Client: The target is a transglycosylase SLT domain-containing protein: MTTHATRKKRVAHGDTSERDPSVVPESSKSALREAMRLEKIPTTQFQDLLWIMAQESSGKVDARNSYSTARGLFQLLRNNYELNPNGADSFGNDVEECQGGIRYIRQRYHSAAKARKFWQRHHWYY

The starting antibody Fv is: VH: EVQLVESGGGLVQPGRSLRLSCTTSGFPLRGYLISWFRQAPGKGLEWVGFIAIKRYGATAEYAAFVKGRFTISRDDSRSIAYLQMTSLKPEDTAVYYCSRLEDKEPYYAYWGQGTLVTVSS VL: DILMTQTPLSLSVTPGQPASISCKSSQSVTLSESFKLLYWYLQKPGQSPQLLIYEASKRASGVPERFSGSGSGTDFTLKIRRVEAEDVGVYYCMQLVDLPLTFGQGTKVEIK

Co-folded model of the target and the binder:
């Protein structure tokens, strides 16, 4: 088995420790940019927010977690659903899910860069 | 019911090896980071290390006093995490606990009963 | 490494009286006002540690309301409004802001 063949099979079937932000659909990237505009987030935070979204959901709107109440693009727990513009009703709306995630990150970490640094240090769910 | 049970402790001579098991039930181990803690007799709590979930590379981190001697691993299909200890020293004598880190709200609420490791001549 | 210093190290309390335990960290364990990575545990005699307070002020499930946590930055306090006999044990603070995770030395609480 060649290294090239092994890598192709691994990529097709394997777990990765960090997701490349390119896995995020363009529609979810557009939703993130719009949410950043609505929340008045500097465009310089886009890449770190996109990285976080990639880890949390791969950019899947209304993503579900079978082990917890984590939900949406940024995997908010139920006690944080009220950070969304319309609470639990925001799930399924890509822009509103991004707004909730941005509000959560700002509230807990001050910035996406600080959140990303903490998460990478601790290897912990975000 | 969420449960963690440590096992594999006992009396060993300095320089020997021992593997502890953290057997879990009532939750899917694959979704949880596992830490090991220890407590020497009559002393306080110490963090030993952790192993992250496989989705994040199953990366392990260790306290300095055990780095290079201890290895944490996981077998999610069997719901077991392991602490492999080598080059054991008398100062490694302690009750060893495992606990899971809760998802999205970081805290350790569920602990096993502990297993005693005694390293003595 | 973040050093966690508890005071007092020992405390004798008459049942029904308040108790207060201080925990000071060598550097901030507060990432923001809503994310304070400071925790309180009780270890009753012969038992595993029991989480009392997470994120400085949030009571863990099943923890009585007589327990409360407060503080920010480097200075934190656990209060027991009315100490009961089942509150006997050693109390530890712990930080989760950086590795290694570190605990205070413990505060032994006894009933007198």
């Amino acid at each position: 088995m060649t290294t090239h063949a092994t890598r192709k099979k691994r990529v097709a079937h394997g777990d990765t420790s960090e997701r490349d932000p390119s896995v995020v659909p363009e529609s979810s990237k557009s939703a993130l940019r719009e949410a950043m505009r609505l929340e008045k987030i500097p465009t310089t935070q886009f890449q770190d927010l996109l990285w976080i979204m990639a880890q949390e959901s791969s950019g899947k709107v209304d993503a579900r977690n079978s082990y917890s109440t984590a939900r949406g693009l940024f995997q908010l727990l139920r006690n944080n659903y009220e950070l969304n513009p319309n609470g639990a009703d925001s799930f399924g709306n890509d822009v509103e899910e991004c707004q909730g995630g941005i509000r959560y990150i700002r509230q807990r970490y001050h910035s996406a860069a600080k959140a990303r640094k903490f998460w990478q240090r601790h290897h912990w769910y975000y | 019911e969420v449960q963690l049970v440590e096992s594999g402790g006992g009396l060993v001579q300095p320089g020997r090896s021992l593997r502890l098991s953290c057997t879990t039930s009532g939750f899917p181990l694959r979704g949880y980071l596992i830490s090991w803690f220890r407590q020497a007799p009559g002393k306080g709590l110490e963090w030993v290390g952790f192993i992250a979930i496989k989705r994040y590379g199953a990366t392990a981190e260790y306290a300095a006093f055990v780095k290079g001697r201890f290895t944490i691993s996981r077998d999610d299909s069997r719901s077991i995490a392991y602490l492999q200890m080598t080059s054991l020293k008398p100062e490694d004598t302690a009750v060893y606990y495992c606990s899971r880190l809760e998802d999205k709200e970081p805290y350790y609420a569920y602990w096993g009963q502990g297993t005693l490791v005694t390293v003595s001549s | 490494d973040i050093l966690m210093t508890q005071t007092p190290l020992s405390l004798s309390v008459t049942p029904g009286q308040p108790a207060s335990i201080s925990c000071k960290s060598s550097q901030s364990v507060t990432l923001s006002e809503s994310f304070k990575l400071l925790y309180w545990y009780l270890q009753k005699p012969g038992q595993s540690p029991q989480l009392l307070i997470y994120e400085a002020s949030k009571r863990a499930s099943g923890v009585p309301e007589r327990f409360s946590g407060s503080g920010s930055g480097t200075d934190f306090t656990l209060k027991i409004r009315r100490v009961e006999a089942e509150d006997v044990g050693v109390y530890y603070c712990m930080q989760l802001v950086d590795l290694p995770l570190t605990f205070g030395q413990g505060t032994k609480v006894e009933i007198k």

Consultant: All structures and binding effects here are model predictions, not experimental findings.

Client: Numbering each chain sequentially, VL Ser32 in CDR-L1 hydrogen-bonds to the backbone of target Gln107 and Arg108. Does the Ser32→Arg variant hold on as well as before?

Consultant: No, it is predicted to hold less well. Arginine bonds to the target's Arg106 backbone instead, and VH Lys104 loses its salt bridge to target Glu56. A long cation probably suits this arginine-rich patch poorly.

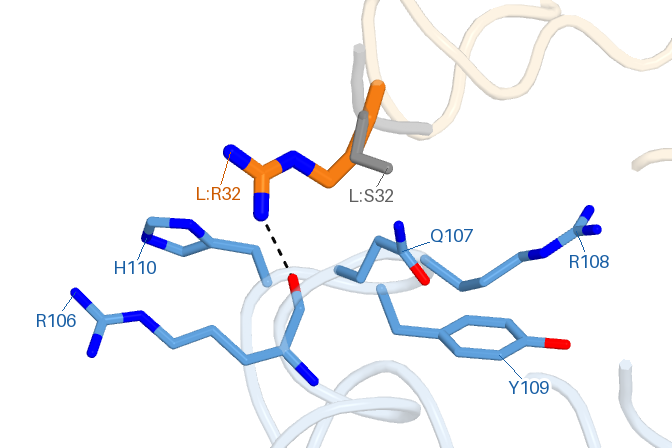
VL Ser32→Arg near target Arg106 to His110, with the old side chain gray, the new orange and the target blue. Dashes in these pictures mark polar contacts in a single prediction; the text counts only contacts that most of the models share.

Client: VH Arg30 in CDR-H1 grazes target Tyr67, and VL Leu101 in CDR-L3 has no stable contact. How would Arg30→Glu with Leu101→Tyr affect engagement?

Consultant: Predicted engagement strengthens, making this the baseline. The tyrosine hydrogen-bonds to target His122 and Trp124, while the glutamate only brushes target Thr6. The new bonds are a plausible cause, though neither change is tested alone.

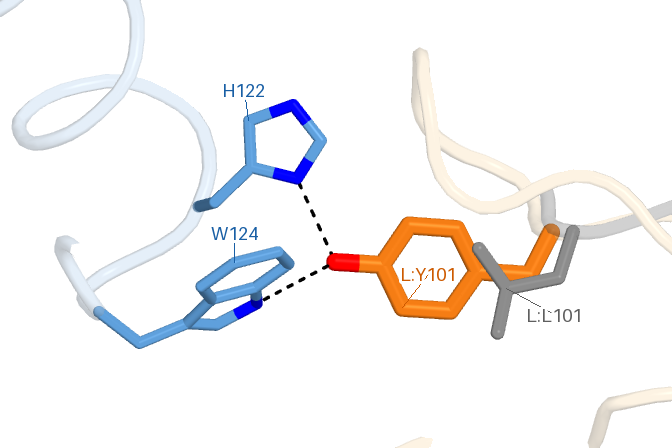
VL Leu101→Tyr with target His122 and Trp124.

Client: VH Thr59 in CDR-H2 rests against target His123. Is binding preserved with Thr59→Ser?

Consultant: Yes, essentially preserved in the prediction, so the baseline stays. Serine makes the same contact, suggesting that threonine's methyl group adds little.

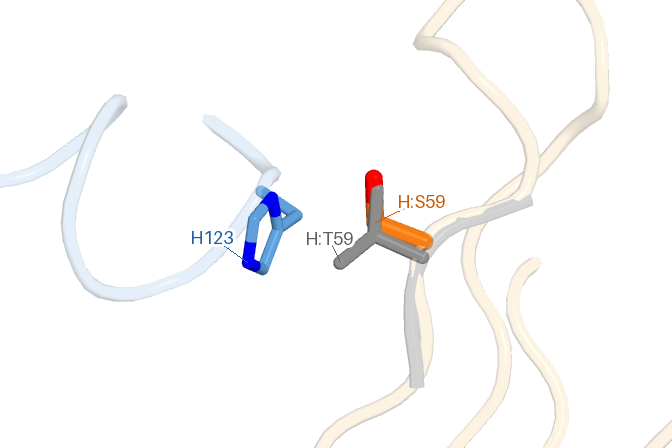
VH Thr59→Ser with target His123.

Client: Is binding lost with VL Tyr101→Arg, replacing that partner of target His122 and Trp124?

Consultant: No, predicted binding is about the same, and tyrosine stays. Arginine gives up the Trp124 bond but keeps the one to His122, which may be enough.

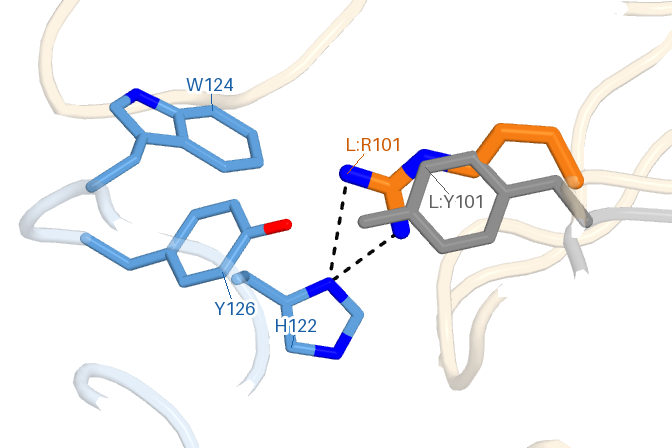
VL Tyr101→Arg with target His122, Trp124 and Tyr126.

Client: VL Leu99 in CDR-L3 lies against target Arg121 and bonds to it through the backbone. What is your estimate for Leu99→Ala together with VL Tyr101→Arg?

Consultant: Binding weakens, by this estimate. The pose shifts, and both new residues only skim the target. Since the arginine alone is tolerated, the likely cause is losing leucine's bulk, perhaps in combination with it.

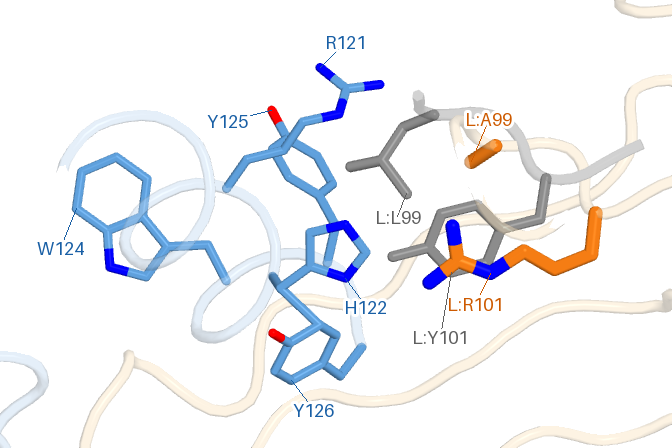
VL Leu99→Ala and Tyr101→Arg with target Arg121, His122 and Trp124 to Tyr126.

Client: VH Asp103 in CDR-H3 lightly touches target Asn65, Ser68, Leu77 and Tyr126. Does the Asp103→Asn variant hold on as well?

Consultant: Yes, and even better in the model, so it becomes the baseline. Asparagine only grazes Asn65 and Tyr126, so contacts don't explain the gain. Removing a charge may make this loop easier to bury.

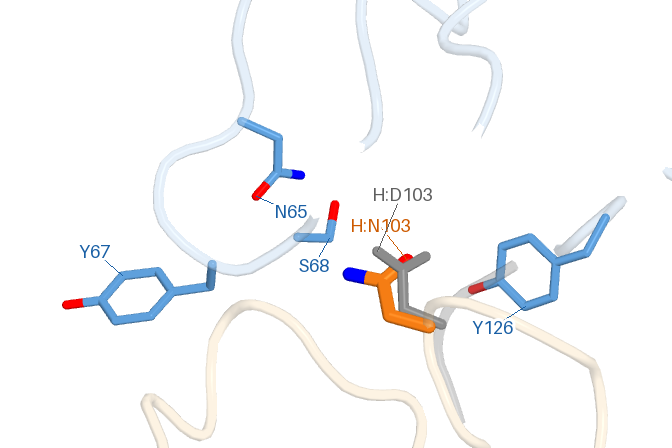
VH Asp103→Asn with target Asn65, Tyr67, Ser68 and Tyr126.

Client: VH Leu101 in CDR-H3 packs against target Trp124 and Tyr126, and VL Asp98 in CDR-L3 forms a salt bridge with target Arg121. What would Leu101→Arg with Asp98→Tyr do?

Consultant: They greatly weaken predicted engagement. The arginine hydrogen-bonds to the target's His122 backbone and Tyr126, and the tyrosine merely leans on Arg121. Losing either the hydrophobic packing or the charge pair could be responsible.

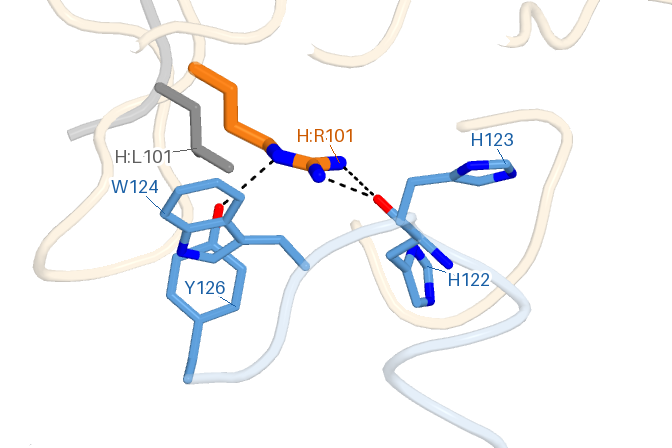
VH Leu101→Arg with target His122, His123, Trp124 and Tyr126.

Client: VH Gly57 in CDR-H2 just brushes target Arg19. Is binding preserved with Gly57→Leu?

Consultant: No, predicted binding is reduced. Leucine reaches target Ser17, but nearby VH Arg55 loses its salt bridge to target Glu18 and its backbone bond to Arg19. The loop may need glycine's small size or flexibility.

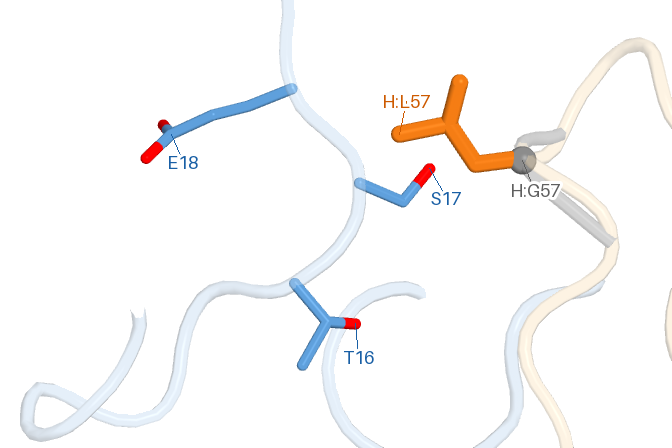
VH Gly57→Leu with target Thr16, Ser17 and Glu18, the old binder laid onto the new pose.

Client: VL Val97 in CDR-L3 bonds through its backbone to target His122, and VL Asp98 pairs with target Arg121. Is binding lost with Val97→Phe plus Asp98→Tyr?

Consultant: Yes, predicted binding declines sharply. Phenylalanine keeps the backbone bond, but tyrosine again replaces the salt bridge with simple packing. Both variants carrying Asp98→Tyr fare much worse, which implicates that change without isolating it.

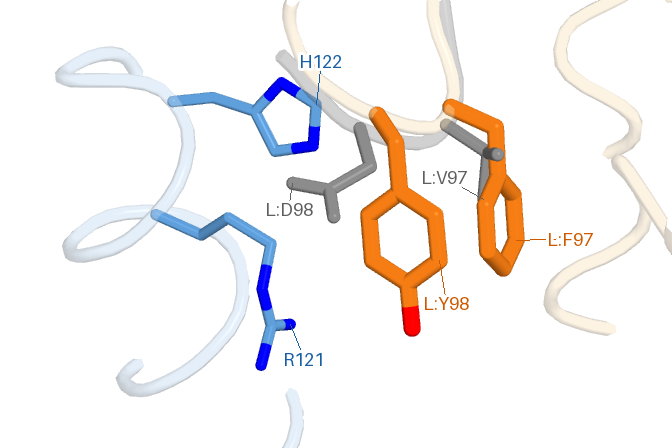
VL Val97→Phe and Asp98→Tyr with target Arg121 and His122.

Client: VH Thr59 contacts target His123, while VL Leu96 in CDR-L3 skims target Phe118, His122 and Trp124. Would Thr59→Lys with Leu96→Phe strengthen, weaken or preserve binding?

Consultant: Weaken it, by this estimate. Lysine still meets His123 and phenylalanine packs against Trp124, but VH Arg55 loses target Glu18. Either larger side chain might strain the fit.

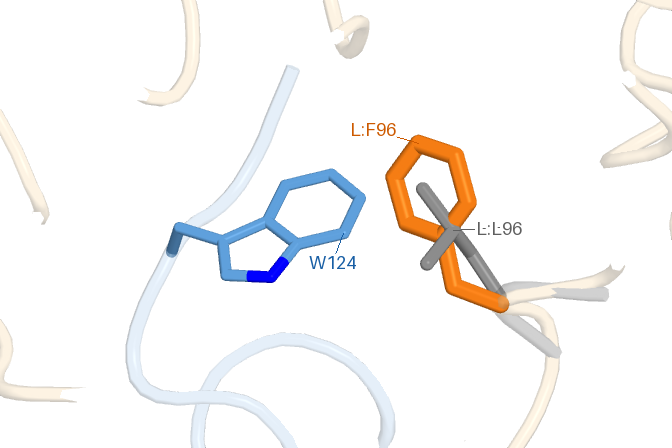
VL Leu96→Phe with target Trp124.

Client: VL Glu55 in CDR-L2 forms a salt bridge with target Arg108, and VL Tyr101 bonds to target His122 and Trp124. Does a variant with Glu55→Asp and Tyr101→Arg hold on as well?

Consultant: No, less well in the prediction. The pose moves, arginine keeps only the His122 bond, and aspartate finds no lasting partner. Given arginine's earlier neutral result, the shorter acid probably fails to reach.

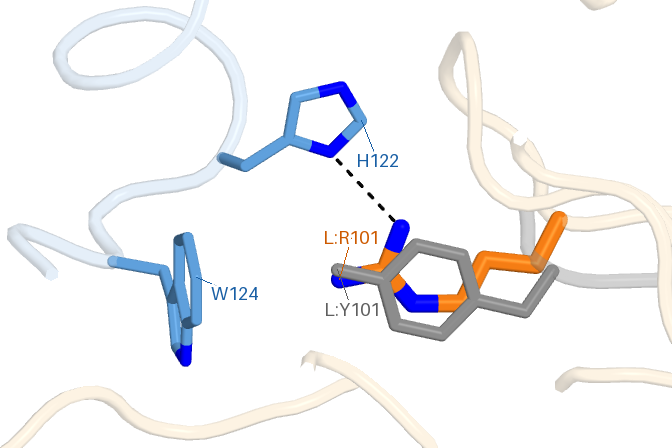
VL Tyr101→Arg with target His122 and Trp124.

Client: VH Arg55 in CDR-H2 pairs with target Glu18 and hydrogen-bonds to target Arg19 and the Ala54 and Gln55 backbone. VH Pro106 in CDR-H3 sits against target Trp124 and Tyr126. How would Arg55→Lys with Pro106→Tyr affect engagement?

Consultant: Predicted engagement is far weaker, and the pose shifts. Tyrosine contacts target Phe118, His122 and Trp124, but lysine loses the whole network and is left near the like charge of Arg19. Arginine's branched hydrogen-bonding group may be essential, or proline's rigidity may be.

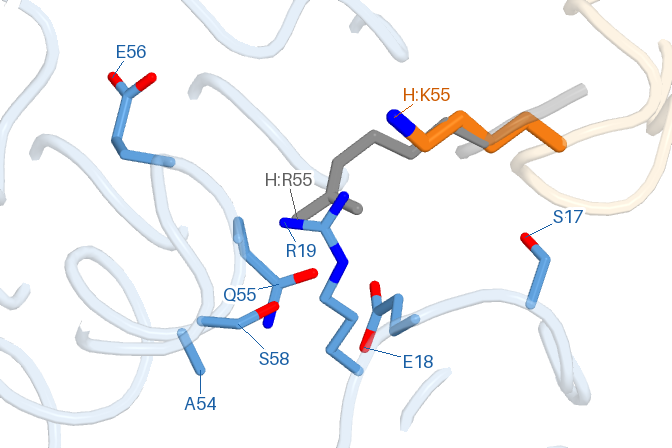
VH Arg55→Lys with target Ser17 to Arg19, Ala54 to Glu56 and Ser58.

Client: VL Leu31 in CDR-L1 nestles against target Tyr109 and Phe118. Is binding preserved with Leu31→Phe?

Consultant: No, the model has it reduced. Phenylalanine keeps those contacts and adds target Lys114, so the local contacts offer no clear explanation. The rigid ring may fit less comfortably than leucine.

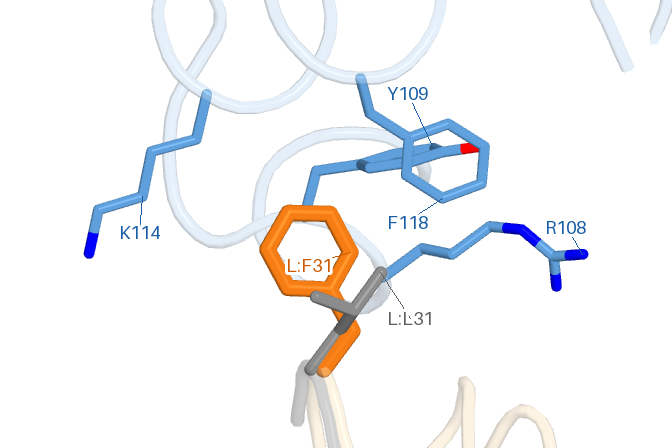
VL Leu31→Phe with target Arg108, Tyr109, Lys114 and Phe118.

Client: VH Glu102 in CDR-H3 grazes target Tyr126, and VL Phe35 in CDR-L1 packs against target Arg108 and Tyr109. Is binding lost with Glu102→Met and Phe35→Tyr?

Consultant: No, predicted binding improves, giving a new baseline. Methionine settles against target Tyr67, Ser68 and Leu77. The tyrosine hydrogen-bonds to target Gln107 and contacts Arg108 and Tyr126. Both the nonpolar packing and the added hydroxyl could help.

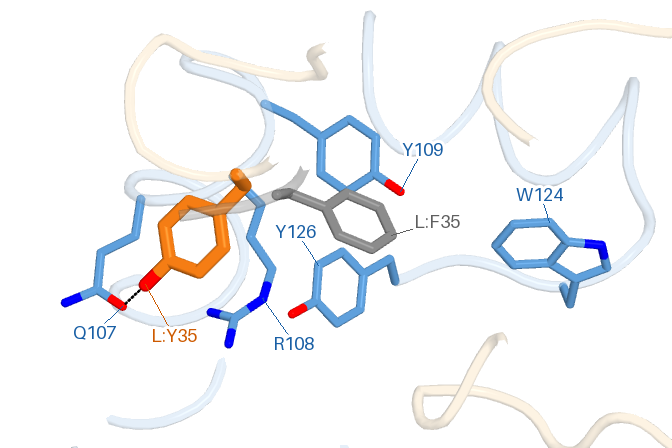
VL Phe35→Tyr with target Gln107, Arg108, Tyr109, Trp124 and Tyr126.

Client: VH Met102 now covers that Tyr67 patch, and VH Asn103 bonds to the target's Tyr125 backbone. What is your estimate for Met102→Glu with Asn103→Asp?

Consultant: Binding weakens greatly, by this estimate. Glutamate abandons the patch, and aspartate bonds to target Asn65 and Ser68 instead. Together with the earlier gain from Asn103 alone, this suggests the site favors neutral residues here.

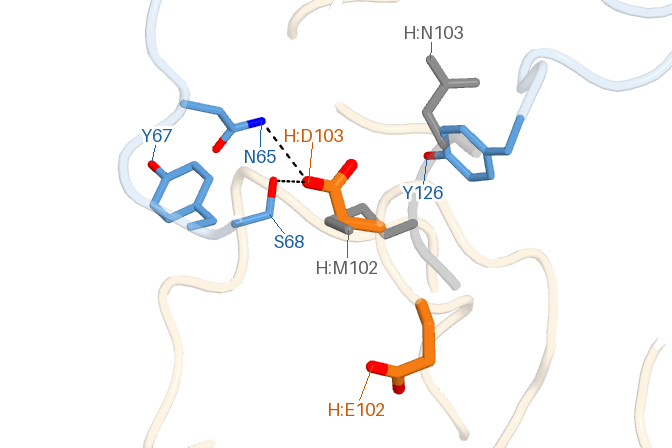
VH Met102→Glu and Asn103→Asp with target Asn65, Tyr67, Ser68 and Tyr126, the old binder laid onto the new pose.

Client: Which design is best overall?

Consultant: The one carrying VH Arg30→Glu, Glu102→Met and Asp103→Asn with VL Phe35→Tyr and Leu101→Tyr. It is predicted to bind far better than the start, with a confidently modelled interface: VH: EVQLVESGGGLVQPGRSLRLSCTTSGFPLEGYLISWFRQAPGKGLEWVGFIAIKRYGATAEYAAFVKGRFTISRDDSRSIAYLQMTSLKPEDTAVYYCSRLMNKEPYYAYWGQGTLVTVSS VL: DILMTQTPLSLSVTPGQPASISCKSSQSVTLSESYKLLYWYLQKPGQSPQLLIYEASKRASGVPERFSGSGSGTDFTLKIRRVEAEDVGVYYCMQLVDLPYTFGQGTKVEIK

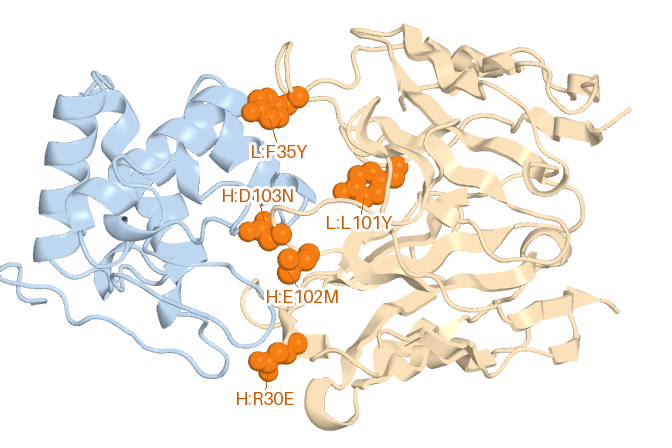
The final complex, with the target pale blue, the binder pale orange and side chains that differ from the start as orange spheres.

Client: So what does this target want from a binder?

Consultant: The predictions favor nonpolar packing around the target's aromatic C-terminal stretch, from VH Leu101, VH Pro106 and VL Leu31. A hydrogen-bonding tyrosine or arginine at VL 101 suits target His122, and tyrosine at VL 35 suits target Gln107. VH 102 and 103 do best as neutral methionine and asparagine.

They also favor specific charge pairs: VH Arg55 with target Glu18, VH Lys104 with target Glu56, and VL Asp98 with target Arg121, supported by VL Leu99. VL 55 appears to need glutamate's length, which in the final model reaches target Tyr126.

They disfavor extra bulk at VH Gly57, VL Leu31 and VL Ser32, and restoring the acids at VH 102 and 103. VH 59 accepts serine or threonine. Several of these preferences rest on paired changes, so the individual contributions remain uncertain.